Side-chain replacements in a minibinder against a four-helix bundle protein

The surface covered by the binder is a largely helical face of a four-helix bundle protein from Gemmatimonadota. It presents an exposed tryptophan and several leucine, methionine and valine side chains, interspersed with polar and charged groups. The binder is a 65-residue protein with three helices, all of which reach this face.

Target sequence: MADFKKLRVWKKAHALALNADRVAASIRNAAHKPLRSQLNRAAMSIPTNIVEGRGKRTDRDFARYLGYALGSACELEYHIIVAHDVGAIPEPDFDALMRQVVDIKRMLHGLIDRLSEQ

Starting binder sequence: MSETEEMLKRYKEAYRKFLKNLSPEELADFSKLVLETFKEFGISSDSIAGKMKEQYLEIEEELKK

Predicted starting complex, target first:
């Protein structure tokens, strides 16, 4: 049986992955092209880990996959900062991606904490 | 295989496994939210997001038999 209680964090992570893909595709400087795949890989991992964890049989396994999603969010955050620092992405895209990833990190922490209380 | 292709393969497998266990009503509700997210971002078919959308729609069709 599917549990949609985690739907909000998944929806936000999925939206972040789509937005990161759009931003990564706008990176045109050849010196910055490795950032495109780094952004996409980290961003796609977040919603995928959440969905994969929902398929597990125990809360312990689910919390572990939420931990993987959190790690991917931290990785993405780093890549967003680097992309901004080297001038690969414009300020509005940096601001939007940072707000999204910080929000998702907060939500993932909350979910992991709740699973630990159960 | 490229890192991107590996991630797209993992995406498809994870969602196929997850969606397979949903009731028809649950599948419809989840698909509505997925498709709303894709619509918000104006996805090109050449993009990674476009490939994700195509994979999702393929899985959904597989499960509606």
């Amino acid at each position: 049986m599917a549990d949609f209680k985690k739907l909000r964090v998944w929806k936000k992570a999925h939206a972040l992955a789509l937005n990161a893909d759009r931003v990564a595709a706008s990176i045109r400087n050849a010196a910055h092209k490795p950032l495109r795949s780094q952004l996409n890989r980290a961003a796609m991992s977040i919603p995928t880990n959440i969905v994969e964890g929902r398929g597990k049989r125990t809360d312990r396994d689910f919390a572990r996959y939420l931990g993987y999603a959190l790690g991917s969010a931290c990785e993405l955050e780093y890549h967003i900062i680097v992309a901004h620092d080297v001038g690969a992405i414009p300020e509005p895209d940096f601001d939007a991606l940072m707000r999204q990833v910080v929000d998702i990190k907060r939500m993932l922490h909350g979910l992991i904490d709740r699973l630990s209380e159960q | 295989m490229s890192e991107t292709e590996e991630m797209l393969k993992r995406y498809k497998e994870a969602y196929r496994k997850f969606l397979k266990n949903l009731s028809p009503e649950e599948l419809a509700d989840f698909s509505k939210l997925v498709l709303e997210t894709f619509k918000e971002f104006g996805i090109s078919s050449d993009s990674i997001a476009g490939k994700m959308k195509e994979q999702y729609l393929e899985i959904e069709e597989e499960l509606k038999k």

All structures and binding effects described here come from computation, not measurement. Each variant is built on and compared with the baseline, the best design up to that point. Replacements always refer to the binder.

Variant 1. Y11H/D29I/V34A ranks better and becomes the baseline. In helix 1, Y11 only grazes the target, whereas H11 rests against target M44. In helix 2, D29 has no lasting contact, but the nonpolar I29 reaches target M1, and A34 keeps the valine's contact with target W10. Elsewhere, binder M7 gains target T48, while binder E36 loses its salt bridge to target K11. Added nonpolar contact may explain the gain, though no single replacement can be credited.

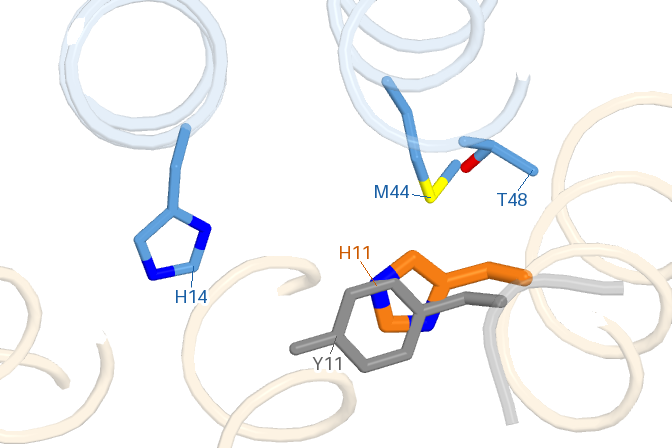
Y11H beside target H14, M44 and T48, with the old side chain in gray, the new one in orange and target residues in blue. Each close-up shows one of several predicted models, with close polar atoms joined by dashes; a bond that most other predictions lack is treated as absent in the text.

Variant 2. L33D/F38S ranks far worse. In the baseline, these helix 2 residues cover target W10 and K11 (from L33) and target H14 and L18 (from F38). The variant cannot be placed reliably on the target. Exchanging two large hydrophobic side chains for small polar ones probably removes much of the surface that the helix buries.

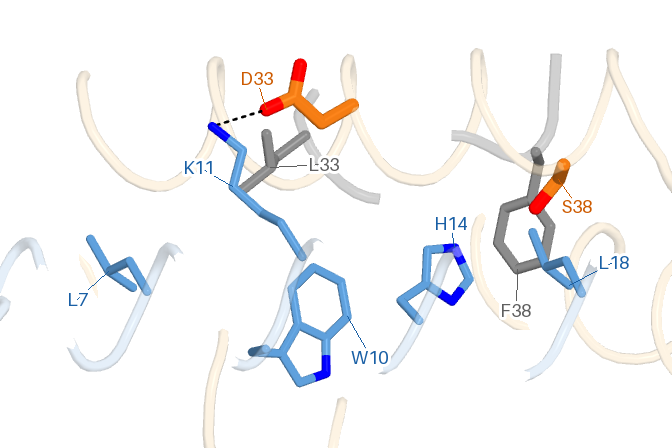
L33D/F38S with target L7, W10, K11, H14 and L18.

Variant 3. F41S is expected to be a much weaker binder. The phenylalanine, at the end of helix 2, spreads over target A15, L18 and N19, of which serine retains only L18. New contacts from binder Y56 to target W10 and H14 do not compensate. This site appears to need a broad side chain.

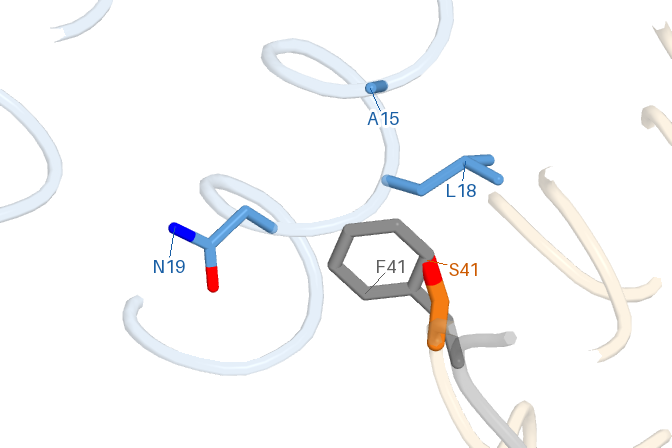
F41S with target A15, L18 and N19.

Variant 4. F30L/A34D is predicted to be severely damaging. On helix 2, F30 lies against target L7 and W10, and A34 also meets W10; after the replacements, the model finds no dependable binding arrangement. Leucine offers less surface than phenylalanine, and aspartate would press a charge against the tryptophan ring. Either could be responsible.

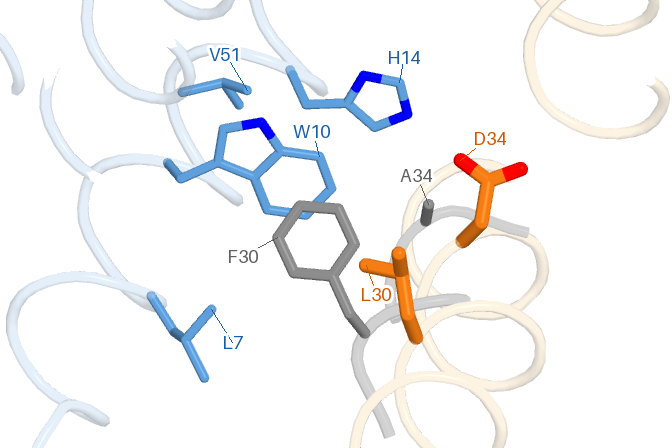
F30L/A34D overlaid on the baseline's pose, with target L7, W10, H14 and V51.

Variant 5. A14Y ranks far lower. The alanine in helix 1 sits against target E52, and with tyrosine in its place the binder's position becomes uncertain. A site where a methyl group already touches the target probably has no room for an aromatic ring.

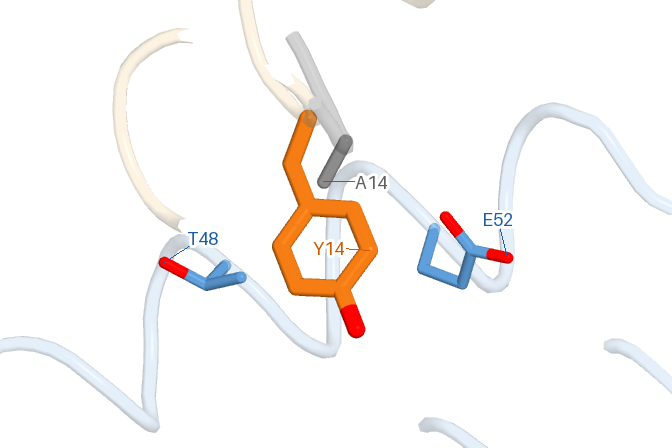
A14Y with target T48 and E52.

Variant 6. I48V is predicted to be advantageous and is carried forward. At the start of helix 3, valine preserves the isoleucine's backbone hydrogen bond to target D21 and its packing against target N40 and M44. It also settles against D21, while binder H11 loses touch with target M44. The shorter branched side chain may let this end of the helix sit more snugly.

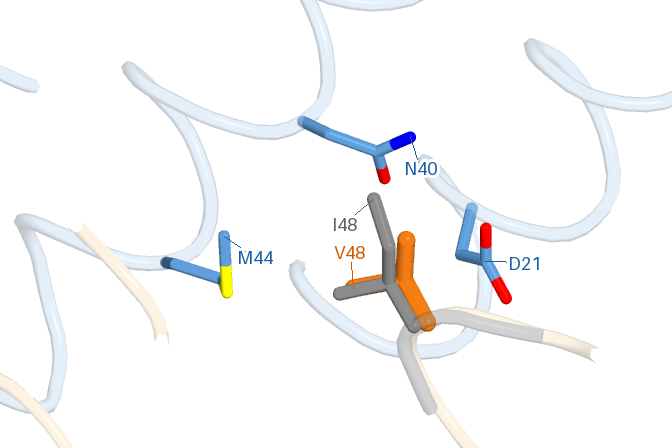
I48V with target D21, N40 and M44.

Variant 7. A14Y/I29V/S47Q ranks far worse. In the baseline, binder A14 meets target E52, while I29 and the loop residue S47 merely brush target L7 and D21, respectively. No reliable complex emerges for the variant. A14Y alone behaves this way in variant 5, so the result says little about the other two replacements.

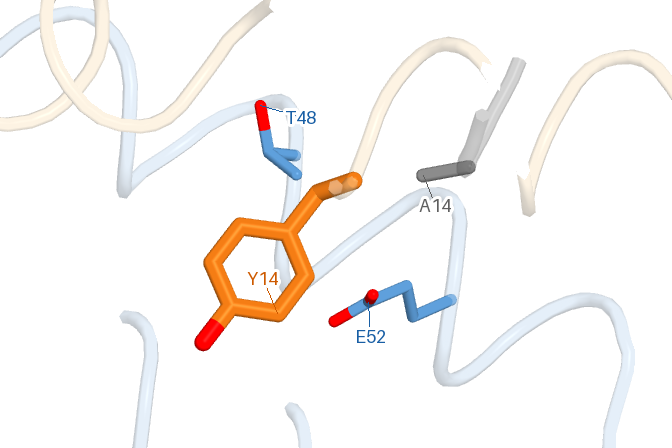
A14Y overlaid on the baseline's pose, with target T48 and E52.

Variant 8. R10K ranks lower. From helix 1, the arginine lies along target T48, donates a hydrogen bond to target N49 and forms a salt bridge with target E52. Lysine only skims T48, and binder A14 also loses E52. Binder H11 regains target M44 and binder S47 hydrogen-bonds to target D21, without offsetting these losses. Since the charge is unchanged, the reach and branched donors of arginine's guanidinium group seem to be what matter.

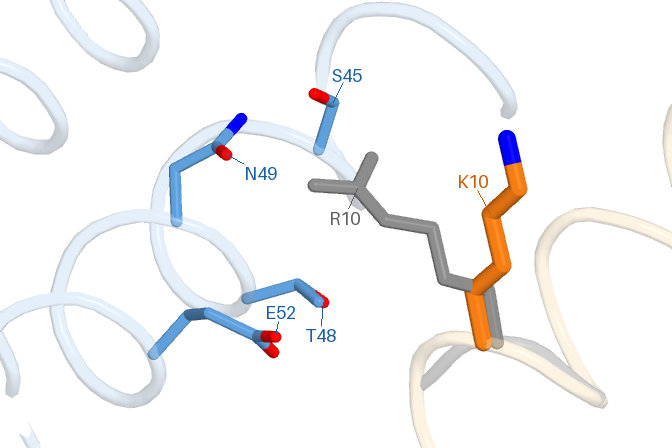
R10K with target S45, T48, N49 and E52.

Variant 9. Y15W is expected to be a far weaker binder. Both aromatic side chains pack from helix 1 against target W10 and V51, but only tyrosine makes a hydrogen bond to W10. The bond from binder T37 to target K11 also disappears, although binder H11 gains target P47 and binder Y56 gains target H14. The loss of the hydroxyl and the need to accommodate a larger ring are both plausible causes.

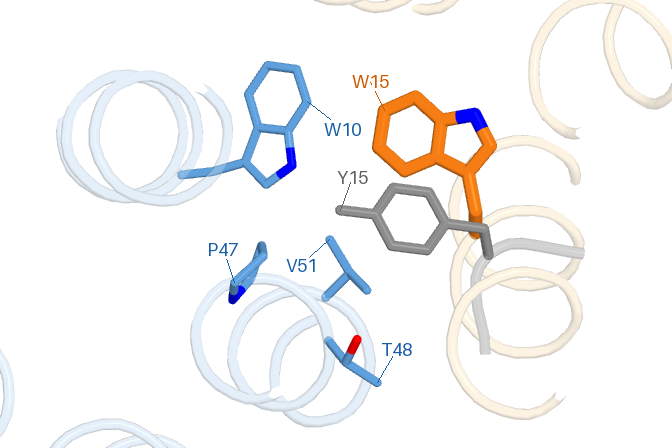
Y15W with target W10, P47, T48 and V51.

Variant 10. F41Y/K65Q ranks higher, and both replacements enter the baseline. Tyrosine covers target A15, L18 and N19 just as phenylalanine does, and neither lysine nor glutamine at the binder's C-terminus has a persistent target contact. A hydroxyl may suit the polar surroundings of target N19, but the contacts do not explain the gain or show which replacement produces it.

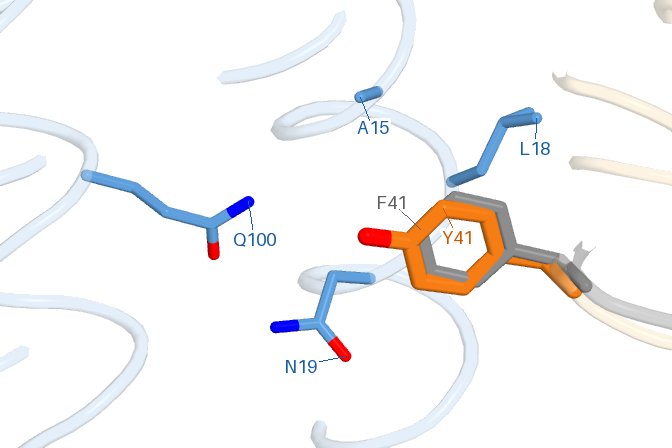
F41Y with target A15, L18, N19 and Q100.

Variant 11. I29N/Y41F ranks far below the baseline. Binder I29 rests on target M1, whereas asparagine loses that contact and only brushes target L7. The restored phenylalanine still covers target A15, L18 and N19. Because earlier baselines also carry F41, the polar residue at position 29 is a reasonable suspect, though the two effects are not separated.

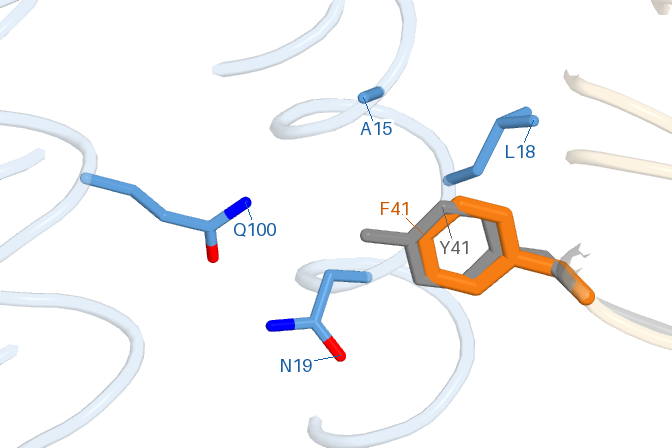
Y41F with target A15, L18, N19 and Q100.

Variant 12. F30M/V48R is predicted to be highly damaging. In the baseline, binder F30 covers target L7 and W10, and binder V48 fits against target N40 and M44. The variant has no well-defined placement. Methionine gives up a rigid aromatic face, and arginine brings a long, charged side chain to a site filled by a compact nonpolar one; both could disturb the fit.

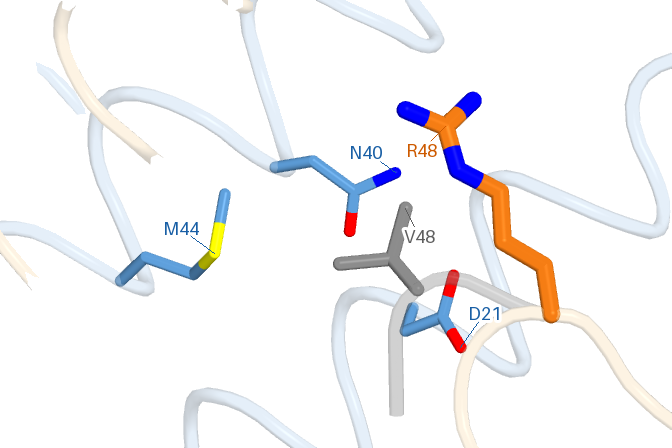
V48R overlaid on the baseline's pose, with target D21, N40 and M44.

Variant 13. R10K/I29Q ranks much lower. As in variant 8, lysine gives up the polar bonds to target N49 and E52 and hardly reaches target T48, and binder A14 loses E52. Glutamine loses the isoleucine's contact with target M1. Binder K17 also comes close to target K56, a potentially repulsive pairing. The drop exceeds that of R10K alone on the previous baseline, suggesting that the losses accumulate.

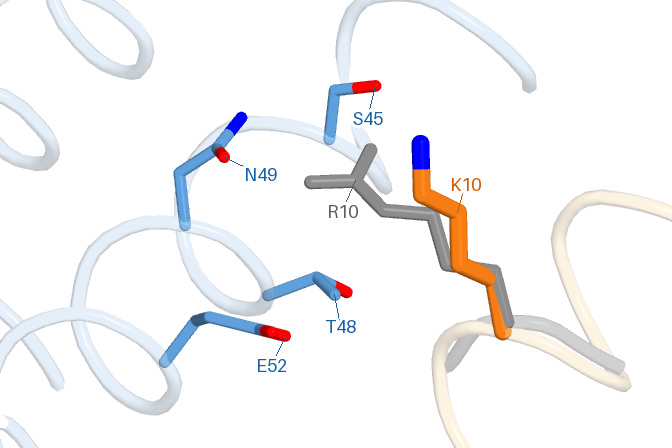
R10K with target S45, T48, N49 and E52.

Variant 14. I29Q/E40L/E54K is expected to be a much weaker binder. Position 29 again loses target M1. Binder positions 40 and 54, in helices 2 and 3, make no lasting target contact before or after. Even so, the backbone hydrogen bond between binder A34 and target H14 disappears, as does the packing of binder M52 on target L18. Removing two glutamates makes the binder more positive and might act indirectly, but the cause is unresolved.

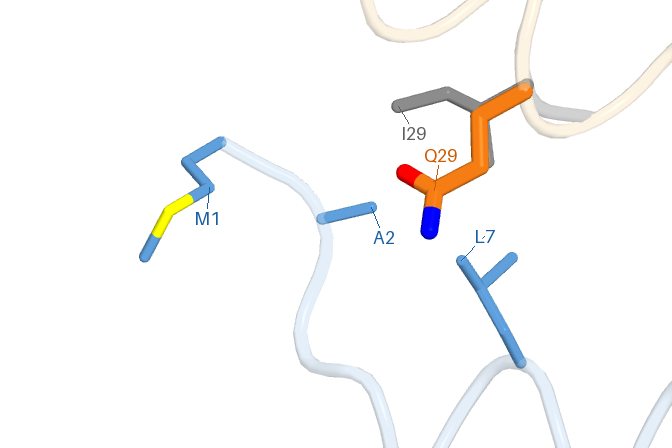
I29Q with target M1, A2 and L7.

Variant 15. L8K/L33T/A49L ranks far worse. These replacements affect all three helices: binder L8 meets target M44, L33 meets target L7 and K11, and A49 sits against target L18 and D21, with a backbone hydrogen bond to D21. The model cannot settle on a complex. A charge against methionine, reduced hydrophobic cover and crowding at the alanine site are all possible explanations.

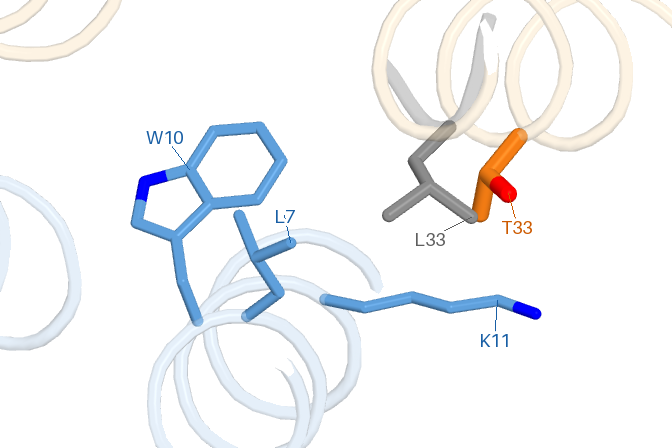
L33T with target L7, W10 and K11.

Variant 16. I29Q/L33I ranks worse. Here glutamine keeps the contact with target M1, and I33 touches target L7 and K11 as leucine does, so the contacts alone do not account for the decline. Glutamine's polarity or isoleucine's different branching could lower the quality of the packing.

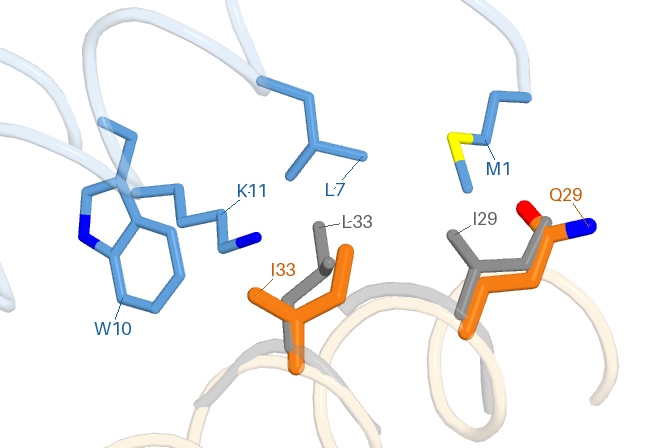
I29Q/L33I with target M1, L7, W10 and K11.

Variant 17. F18K is predicted to be very damaging. The helix 1 phenylalanine lies against target V51 and R54, and the lysine variant has no trustworthy placement. An aromatic ring can pack against both valine and arginine, whereas lysine probably covers the first poorly and repels the second.

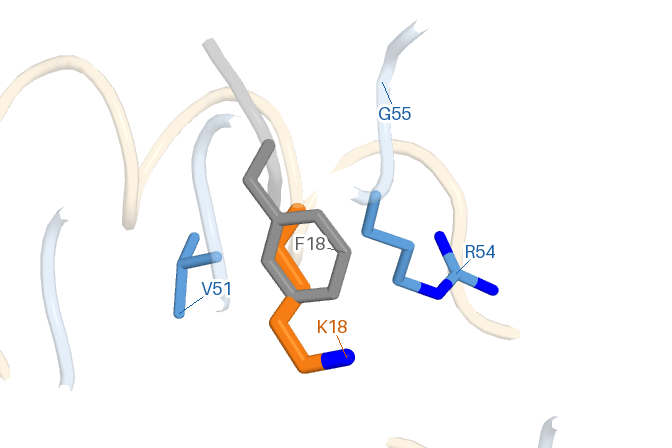
F18K with target V51, R54 and G55.

Variant 18. I29Q ranks lower. Glutamine only grazes target M1 and L7, where isoleucine packs against M1, and binder A34 loses both its contact with target W10 and its backbone hydrogen bond to target H14. A hydrophobic residue at position 29 may therefore help seat helix 2. This replacement alone could account for the decline in variant 16, but not for the larger ones in variants 13 and 14.

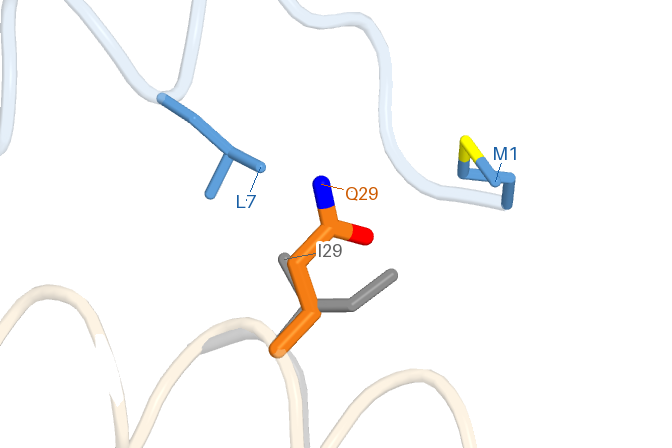
I29Q with target M1 and L7.

Variant 19. T4L/T37N/S47Y ranks far lower. In helix 1, L4 reaches target N40, where threonine only skims target S37 and M44. The loop position 47 remains at the fringe of target D21. In helix 2, T37 hydrogen-bonds to target K11 and packs against target H14, A15 and L18; asparagine adds hydrogen bonds to H14 and the K11 backbone but loses L18.

Binder E36 also gains a salt bridge to target K11, and binder Y41 a hydrogen bond to target Q100, while binder H11 regains target M44. However, binder F30 and L33 both lose target L7, and binder A34 loses target W10. The added polar bonds apparently fail to repay the lost packing, though the responsible replacement is not isolated.

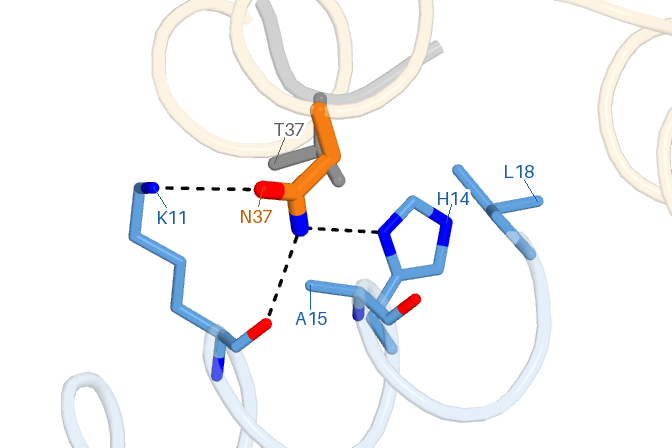
T37N with target K11, H14, A15 and L18.

The best design overall is variant 10, which carries Y11H/D29I/V34A/F41Y/I48V/K65Q. It ranks far better than the starting binder, and its interface is predicted with confidence.

Final binder sequence: MSETEEMLKRHKEAYRKFLKNLSPEELAIFSKLALETFKEYGISSDSVAGKMKEQYLEIEEELKQ

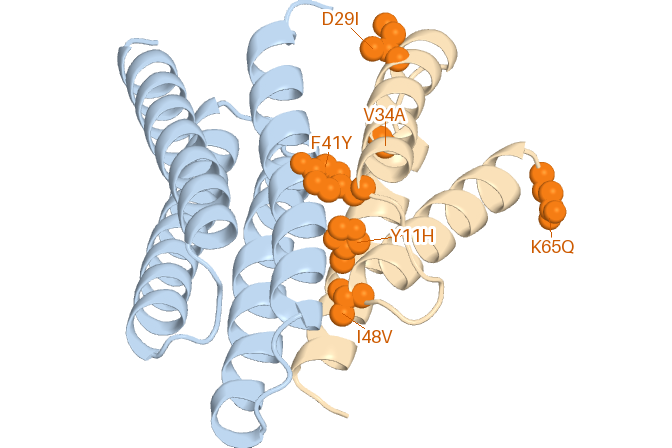
The final complex, with the target in pale blue, the binder in pale orange and the side chains that differ from the start as orange spheres.

The predictions favor a binder that spreads hydrophobic side chains across this face. Helix 2 covers target M1, L7, W10, H14 and L18, using binder I29, F30, L33, F38 and Y41 along with the smaller A34 and T37. Single replacements support a nonpolar residue at position 29 and an aromatic ring at 41, while evidence for the others comes from combined replacements. On helix 3, compact V48 is preferred beside target N40 and M44, and binder A49 and M52 complete the cover of target L18.

On helix 1, binder M7 and L8 meet target M44. The predictions favor arginine at binder position 10 for target N49 and E52, a small residue at 14, tyrosine at 15 for target W10 and V51, and phenylalanine at 18 for target V51 and R54. They disfavor bulk at position 14, polar or charged replacements in the hydrophobic contacts, and extra hydrogen bonds gained at the expense of packing. Even the conservative R10K and Y15W rank lower, which suggests that this surface asks for a particular side-chain shape as well as the appropriate chemistry.